# Shaping a minibinder against an archaeal AsnC/Lrp domain

An arginine on one of this target's helices offers a binder several things at once: a positive charge, hydrogen bond donors and a long stem to pack against. It belongs to an AsnC/Lrp ligand binding domain-containing transcription regulator from Candidatus Bathyarchaeota, and our binder has 89 residues. All structures and effects here are computed, so real binding may differ.

Target: MVLPFYILINAEKGQGDYVAQEAEKIKGVKMAHHVTGSVDVILYAEADDFSDIRRVRGAVFDIQKVVRTETALHV

Starting binder: SNNGIFILGIEGGEKDKNGNKVSVDYLKINKDGKLTPVYLKDIVSVELKDDPLRILVRTKKGDEYPAPADPKNRKIAERVVEEIKKYIQ

Backbone model:
Amino acid sequence: MVLPFYILINAEKGQGDYVAQEAEKIKGVKMAHHVTGSVDVILYAEADDFSDIRRVRGAVFDIQKVVRTETALHV
Amino acid sequence: SNNGIFILGIEGGEKDKNGNKVSVDYLKINKDGKLTPVYLKDIVSVELKDDPLRILVRTKKGDEYPAPADPKNRKIAERVVEEIKKYIQ
């Protein structure tokens, strides 16, 4: 069974599209969108366990121009 | 939120005062209308409760945080509880 989750991302000014494009390349990420509001990118992903969620989060956080991430489980 | 998507945040990443990337593990749970971070290191127990279906998180300070779960997603909520238990003492 997969665990659905979201990552809320803040990026450096003007970098939302770049970050969204890079995030879509990560295994498990199903979609990533540059959005308006207090966050810059919202992505949806699926993982096998929390270790896999942490892998995706780490890969997102390693994208250049990413400032902050917050992971949210869909329950 | 009760709009059919129930979000329980479990992790955050941010930069420290020196610009180094750090990872902070917490659950973000709605308590009395306020989304409150509950750090995994502060959690003493977690369980799935019925009526209403919810993930109940208890802290070492004695606070309780009920995170509502959609009955249609019960198996996911069960799995989330199992995963959280791996990281608490």
């Amino acid at each position: 069974m997969v665990l659905p989750f979201y990552i809320l991302i803040n990026a450096e000014k003007g970098q939302g599209d770049y970050v969204a494009q890079e995030a879509e390349k990560i295994k498990g990420v199903k979609m990533a969108h540059h959005v308006t509001g207090s966050v810059d990118v919202i992505l949806y992903a699926e993982a096998d366990d929390f270790s896999d969620i942490r892998r995706v989060r780490g890969a997102v956080f390693d994208i250049q121009k990413v400032v902050r991430t917050e992971t949210a489980l869909h329950v | 939120s009760n709009n059919g998507i129930f979000i329980l945040g479990i992790e955050g990443g941010e930069k420290d005062k020196n610009g180094n990337k750090v990872s902070v593990d917490y659950l973000k749970i709605n308590k009395d209308g306020k989304l409150t971070p509950v750090y995994l290191k502060d959690i003493v127990s977690v369980e799935l409760k019925d009526d209403p279906l919810r993930i109940l998180v208890r802290t070492k300070k004695g606070d309780e945080y009920p995170a509502p779960a959609d009955p249609k997603n019960r198996k996911i909520a069960e799995r989330v509880v199992e995963e959280i238990k791996k990281y608490i003492q």

That arginine is Arg57, on a helical face of the target with Phe50, Arg54 and Phe61. Beside it runs the target strand from Val67 to His74, followed by Val75. Each round mutates the best binder so far, the working design, and is compared with it.

## Round 1: Do Gly13Val and Glu14Val improve binding?

No, predicted binding is on a par, so neither stays. In this binder loop, Gly13 loses its backbone hydrogen bond to target Thr69, and the valine only grazes target Val67. Position 14 gives up a salt bridge to target Arg68. Neither link seems essential.

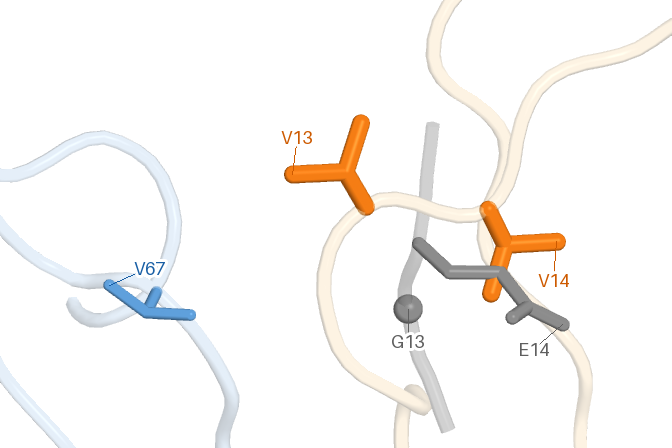
Gly13Val and Glu14Val near target Val67, with old side chains gray, new ones orange and target residues blue. In every panel, a dashed line is a polar contact in that particular model; the text follows the consensus of the predictions, so the two can differ.

## Round 2: What follows from Glu11Asp, Gly12Pro and Tyr87Met?

Modelled binding is essentially unaltered, and we keep the original. The binder's shorter Asp11 loses the salt bridges to target Arg54 and Arg57, while helix residue 87 leaves target Phe50 and Arg54. Perhaps in compensation, Pro12 rests against target Val67 and Arg68, and binder Glu83 pairs with Arg54.

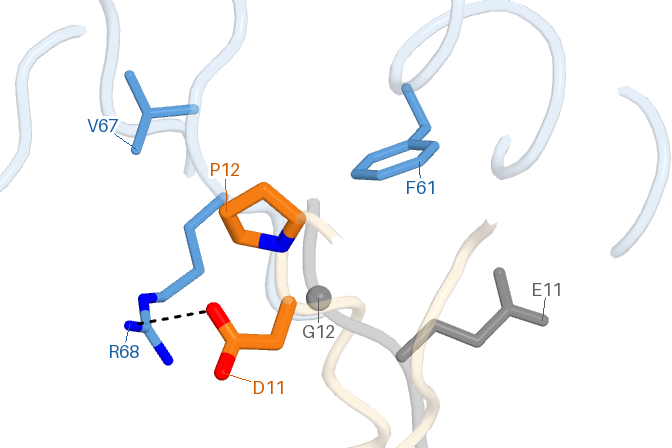
Glu11Asp and Gly12Pro with target Phe61, Val67 and Arg68.

## Round 3: Gain, loss or no change from Asn73Thr and Ile76Tyr?

No real change is predicted, so both are dropped. The larger tyrosine on the binder's helix extends its reach from target Pro4 to Met1 and His74. However, loop residue 73 and binder Phe6 lose their packing against target Val75, which may offset that.

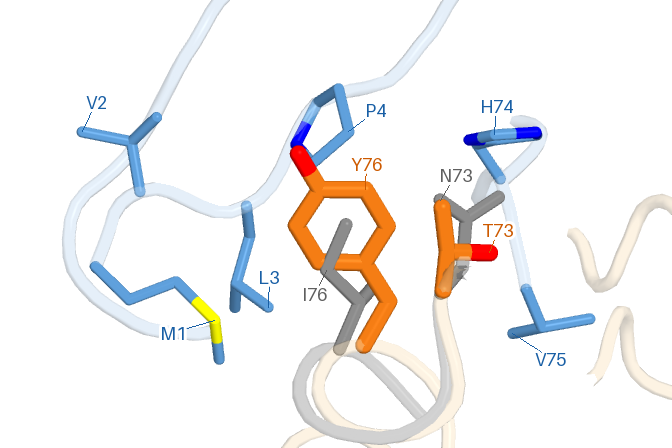
Ile76Tyr and Asn73Thr with target Met1, Pro4, His74 and Val75.

## Round 4: Would Gly13Ile and Ala69Trp help or hinder the binder?

Neither, by the prediction, and the starting design stands. In the binder's loops, Trp69 leans on target Val75, which alanine hardly reached, while Ile13 brushes target Phe61 and loses glycine's backbone bond to target Thr69. The extra bulk brings no net benefit.

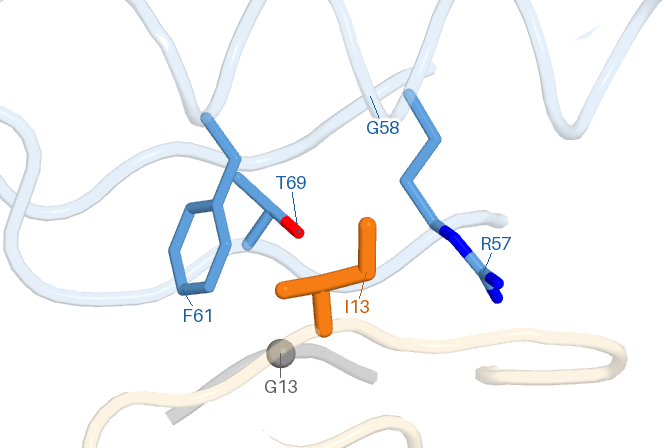
Gly13Ile with target Arg57, Phe61 and Thr69.

## Round 5: Does binding improve with Glu11Asp, Ala67Gln and Asn73Arg?

Yes, predicted binding improves, and all three enter the working design. Arg73 trades asparagine's contact with target Val75 for packing on target His74 and a hydrogen bond to its backbone, a plausible use of a long, flexible donor. Strand residue 11 swaps its salt bridges for a bond from its own backbone to target Arg57. Gln67, previously out of contact, just reaches Val75. No single mutation can claim the gain.

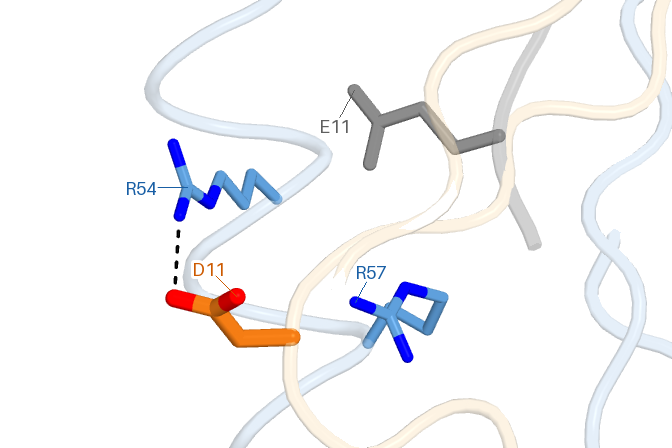
Glu11Asp with target Arg54 and Arg57.

## Round 6: What is the consequence of Ile10Leu and Ala69Val?

Predicted binding holds level, and neither is kept. On the binder's first strand, Ile10 lies against target Arg54 and Arg57, whereas Leu10 bonds to Arg57 through its backbone. Valine at 69 touches target Val75 as alanine now does, so these conservative swaps seem to even out.

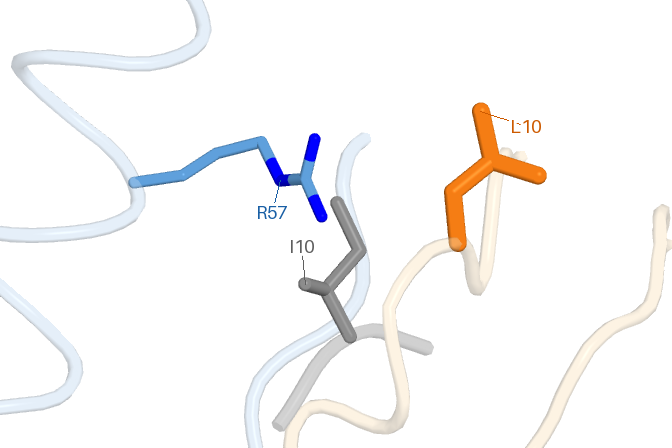
Ile10Leu beside target Arg57.

## Round 7: Are Ile7Met and Glu83Tyr a gain, a loss or no change?

No change to speak of in the model, so we move on without them. Binder strand residue 7 exchanges contacts with target Glu70 and Thr71, including a backbone bond, for the target's Leu8 and Ala72. Tyr83 retains glutamate's contact with target Phe50 but not Asp49, while its helix neighbours Ile84 and Tyr87 leave Phe50.

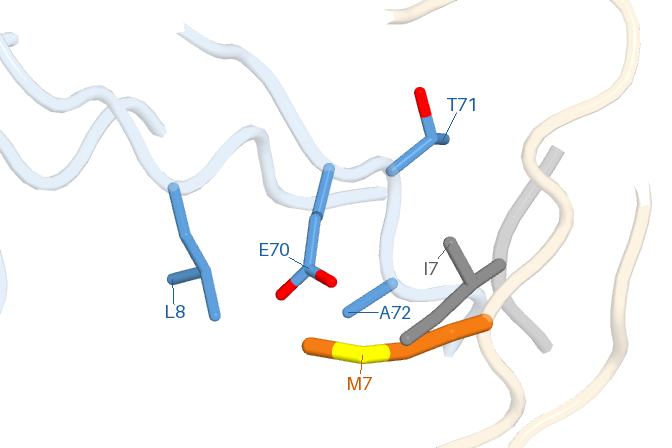
Ile7Met with target Leu8, Glu70, Thr71 and Ala72.

## Round 8: Would the binder fare better or worse with Gly4Met and Leu8His?

Predicted binding is neither better nor worse, and both are set aside. Met4 lies against target Tyr6 and His74, while binder Asn3 takes over glycine's backbone bond to target Val75. The more polar His8 contacts target Glu70 where leucine met Phe50. The first strand appears able to change partners at little cost.

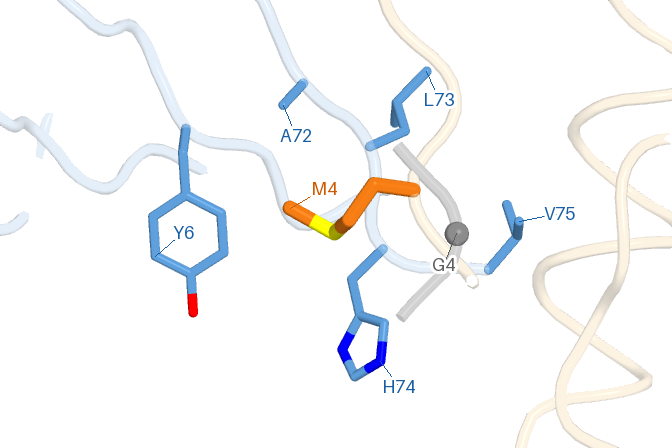
Gly4Met with target Tyr6, His74 and Val75.

## Round 9: Is binding improved by Phe6Val and Ala69Met?

No, it is predicted to decline, and both are discarded. Binder Phe6 spans target Leu73 and Val75. Valine keeps the backbone bond to Leu73, but its side chain reaches only Val75. Met69 still touches Val75, though binder Asp70 loses its backbone bond there. Since earlier rounds tolerate larger residues at 69, the missing ring is the likelier cause.

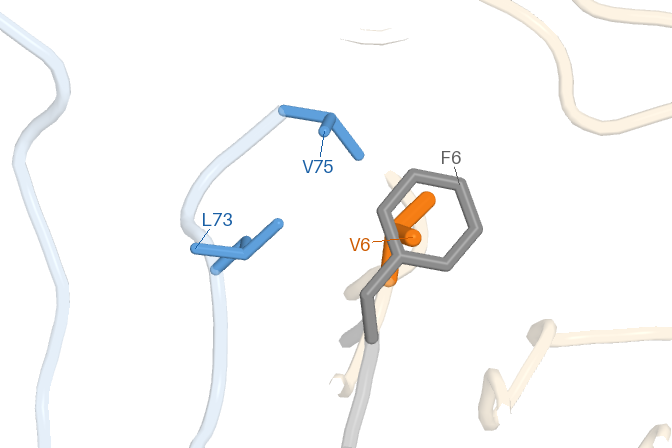
Phe6Val with target Leu73 and Val75.

## Round 10: What do Lys75Pro and Val80Glu do to binding?

They reduce it in the model and are not retained. Pro75 sits closer against target Met1 than lysine does, and Glu80 touches target Leu73 as valine does, so the contacts alone don't explain the decline. Proline may strain the binder's helix, or the new charge may suit its greasy surroundings poorly.

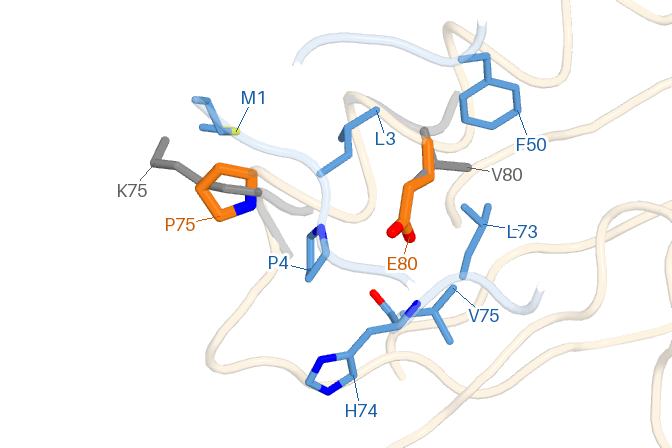
Val80Glu and Lys75Pro with target Met1, Phe50 and Leu73.

## Round 11: Gain, loss or no change with Gly13Ile, Ala69Val and Arg73Asn?

No change is the prediction, leaving the working design intact. Restoring Asn73 exchanges the hold on target His74 for contact with target Val75, which binder residue 69 still touches. Meanwhile Ile13 improves on glycine's faint contacts, meeting target Phe61 and bonding to the backbone of target Thr69. Binder Asp11 also pairs with target Arg57, so gains may balance losses.

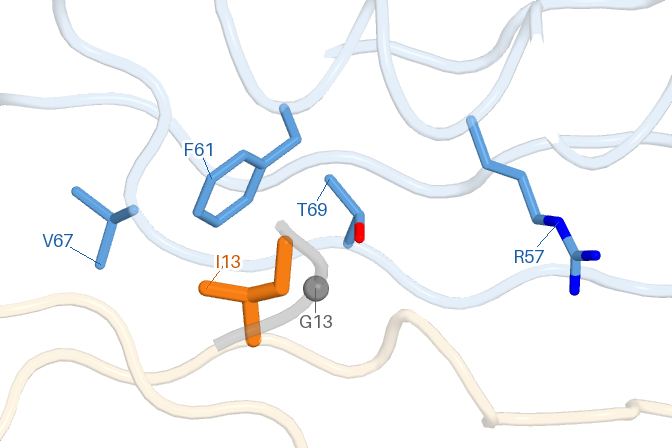
Gly13Ile with target Arg57, Phe61 and Thr69.

## Round 12: Is the binder better or worse off with Glu14Asp and Arg79Met?

Far better, the model predicts, and both join the working design. On the binder's helix, Arg79 bonds to the backbones of target Met1 and Asp48 and lies against Met1 and Leu3. Methionine gives up those bonds and nestles against Met1 and target Phe50, nonpolar company that should suit it. Loop residue 14 goes from slight contact to none.

The pose shifts too. The binder's Ile5, Leu8 and Ile10 gain contacts with target His74, Arg57 and Phe61 respectively, while its Ile84 and Tyr87 leave Phe50. This reseating may explain the gain, though neither mutation is tested alone.

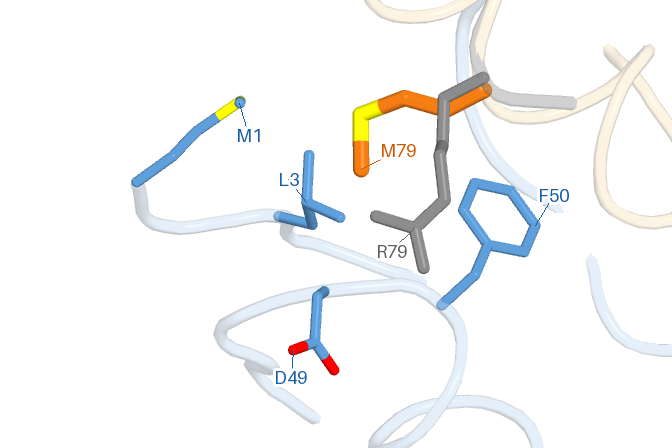
Arg79Met with target Met1, Leu3 and Phe50.

## Round 13: Do Ile10Leu and Lys21Pro give improved binding?

No, predicted binding declines, so both go. Leu10 preserves isoleucine's contacts with target Arg57, Phe61 and Thr69, which points suspicion at the binder's loop. There, Lys21 rests on Phe61 and donates hydrogen bonds to the target backbone at Phe61, Ile63 and Val66. Proline has no donor and loses contact altogether.

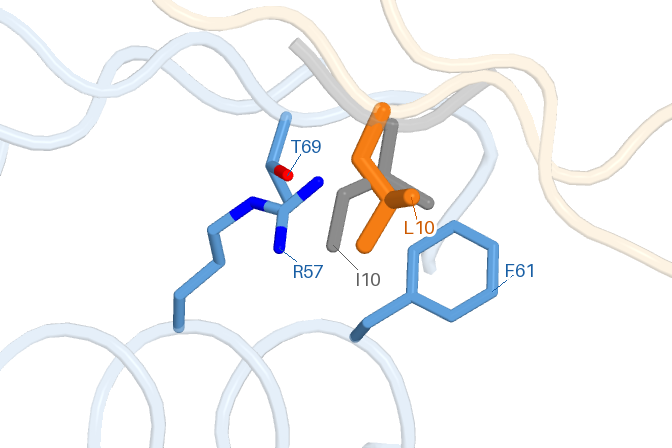
Ile10Leu with target Arg57, Phe61 and Thr69.

## Round 14: How do Ser23Asp, Tyr26Glu and Lys28Ser affect binding?

Predicted binding is sharply reduced, and all three are rejected. In the working design, Ser23 touches target Phe61, while second-strand residues Tyr26 and Lys28 hold target Glu70 by a hydrogen bond and a salt bridge. The mutant cannot be placed reliably, so its contacts are unknown. Removing Glu70's partners while adding negative charge nearby plausibly causes repulsion.

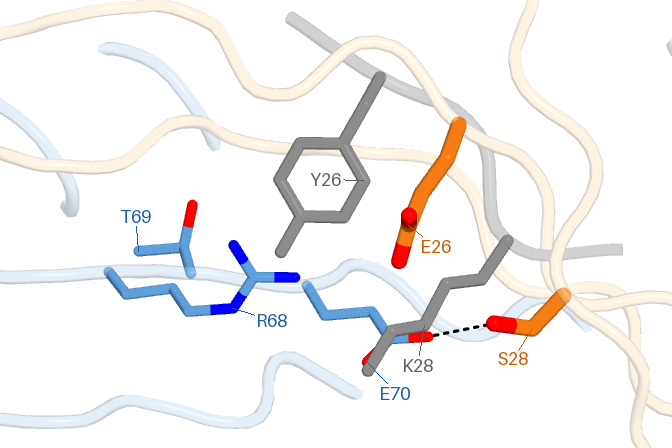
Tyr26Glu and Lys28Ser with target Arg68, Thr69 and Glu70.

## Round 15: Do Ile10Glu and Gly13Val bring a gain, a loss or no change?

A predicted gain, and both are carried forward. Glu10 keeps isoleucine's packing on target Arg57 and Phe61 and its backbone bond to target Thr69. Its carboxylate adds a salt bridge to Arg57, which binder Asp25 relinquishes, and a hydrogen bond to Thr69. Val13 loses glycine's faint touch on target Val67, making Glu10 the likelier, though unproven, contributor.

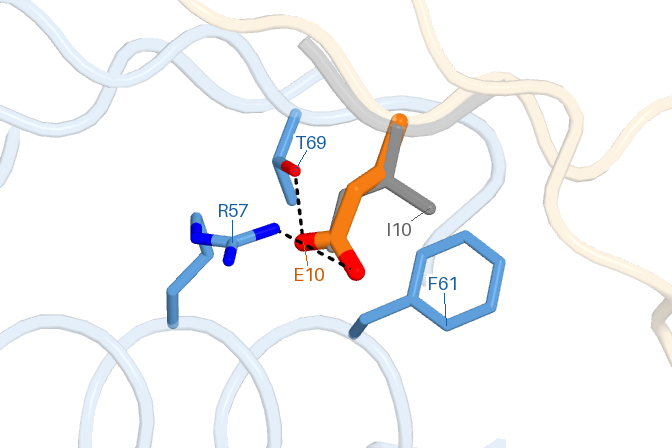
Ile10Glu with target Arg57, Phe61 and Thr69.

## Round 16: Would the binder do better or worse with Asn3Thr, Phe6Leu and Lys86Trp?

Worse, according to the prediction, and none stays. Trp86 replaces a positive charge near target Arg54 with packing, which looks helpful, and binder residue 3 loses only a glancing contact with target His74. But Leu6, like valine before it, stops packing on target Leu73, and binder Ala69 and Arg73 slip off target Val75. Again, the lost ring is the suspect.

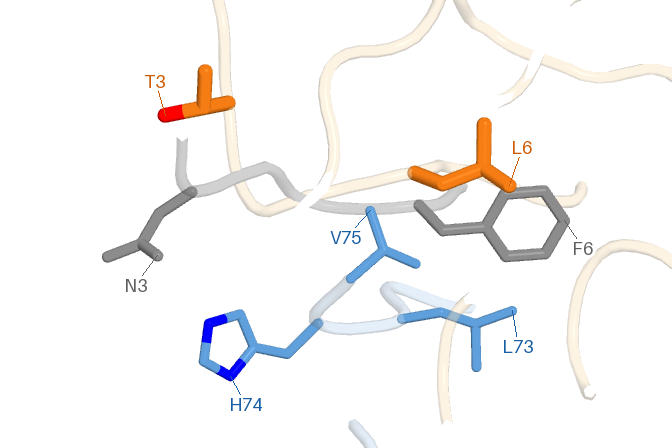
Phe6Leu and Asn3Thr with target Leu73, His74 and Val75.

## Round 17: Does binding improve with Glu10Thr, Arg73Asp and Val80Ala?

No, modelled binding is on a par, and the working design stands. Thr10 replaces the salt bridge to target Arg57 with a hydrogen bond, while binder Asp25 resumes its pairing there, perhaps covering the loss. Asp73 bonds to target His74 itself instead of its backbone, and Ala80 meets target Phe50 as valine does.

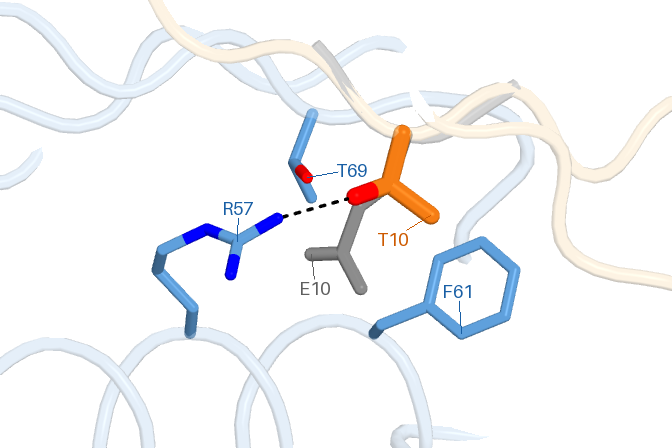
Glu10Thr with target Arg57, Phe61 and Thr69.

## What this target wants

The best design comes from round 15 and carries Ile10Glu, Glu11Asp, Gly13Val, Glu14Asp, Ala67Gln, Asn73Arg and Arg79Met. Its interface is confidently modelled, and its predicted binding is far better than at the start.

Final binder: SNNGIFILGEDGVDKDKNGNKVSVDYLKINKDGKLTPVYLKDIVSVELKDDPLRILVRTKKGDEYPQPADPKRRKIAEMVVEEIKKYIQ

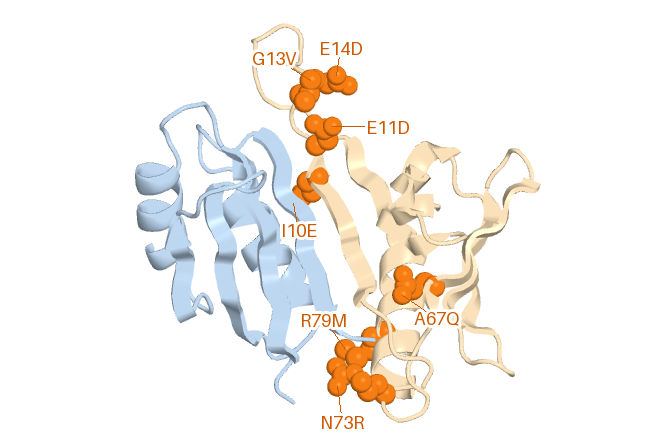
The final complex, with the target pale blue, the binder pale orange and side chains that differ from the start as orange spheres.

The predictions favor a first binder strand that pairs backbone to backbone with the target, through binder positions 6, 8 and 10. Along it, they favor phenylalanine at 6 to cover target Leu73 and Val75, and glutamate at 10 facing target Arg57 and Thr69, although threonine can serve in one combination.

Elsewhere they favor lysine at binder position 21 to bond to the backbone around target Phe61, Tyr26 and Lys28 to hold target Glu70, and nonpolar helix residues at 79 and 80 against the target's Met1 and Phe50 patch. Binder positions 13, 69 and 73 appear more forgiving.

Because the mutations come in groups, the cautions are inferences too: avoid smaller side chains at binder position 6, proline at 21 or 75, glutamate at 80, and acidic replacements near target Glu70.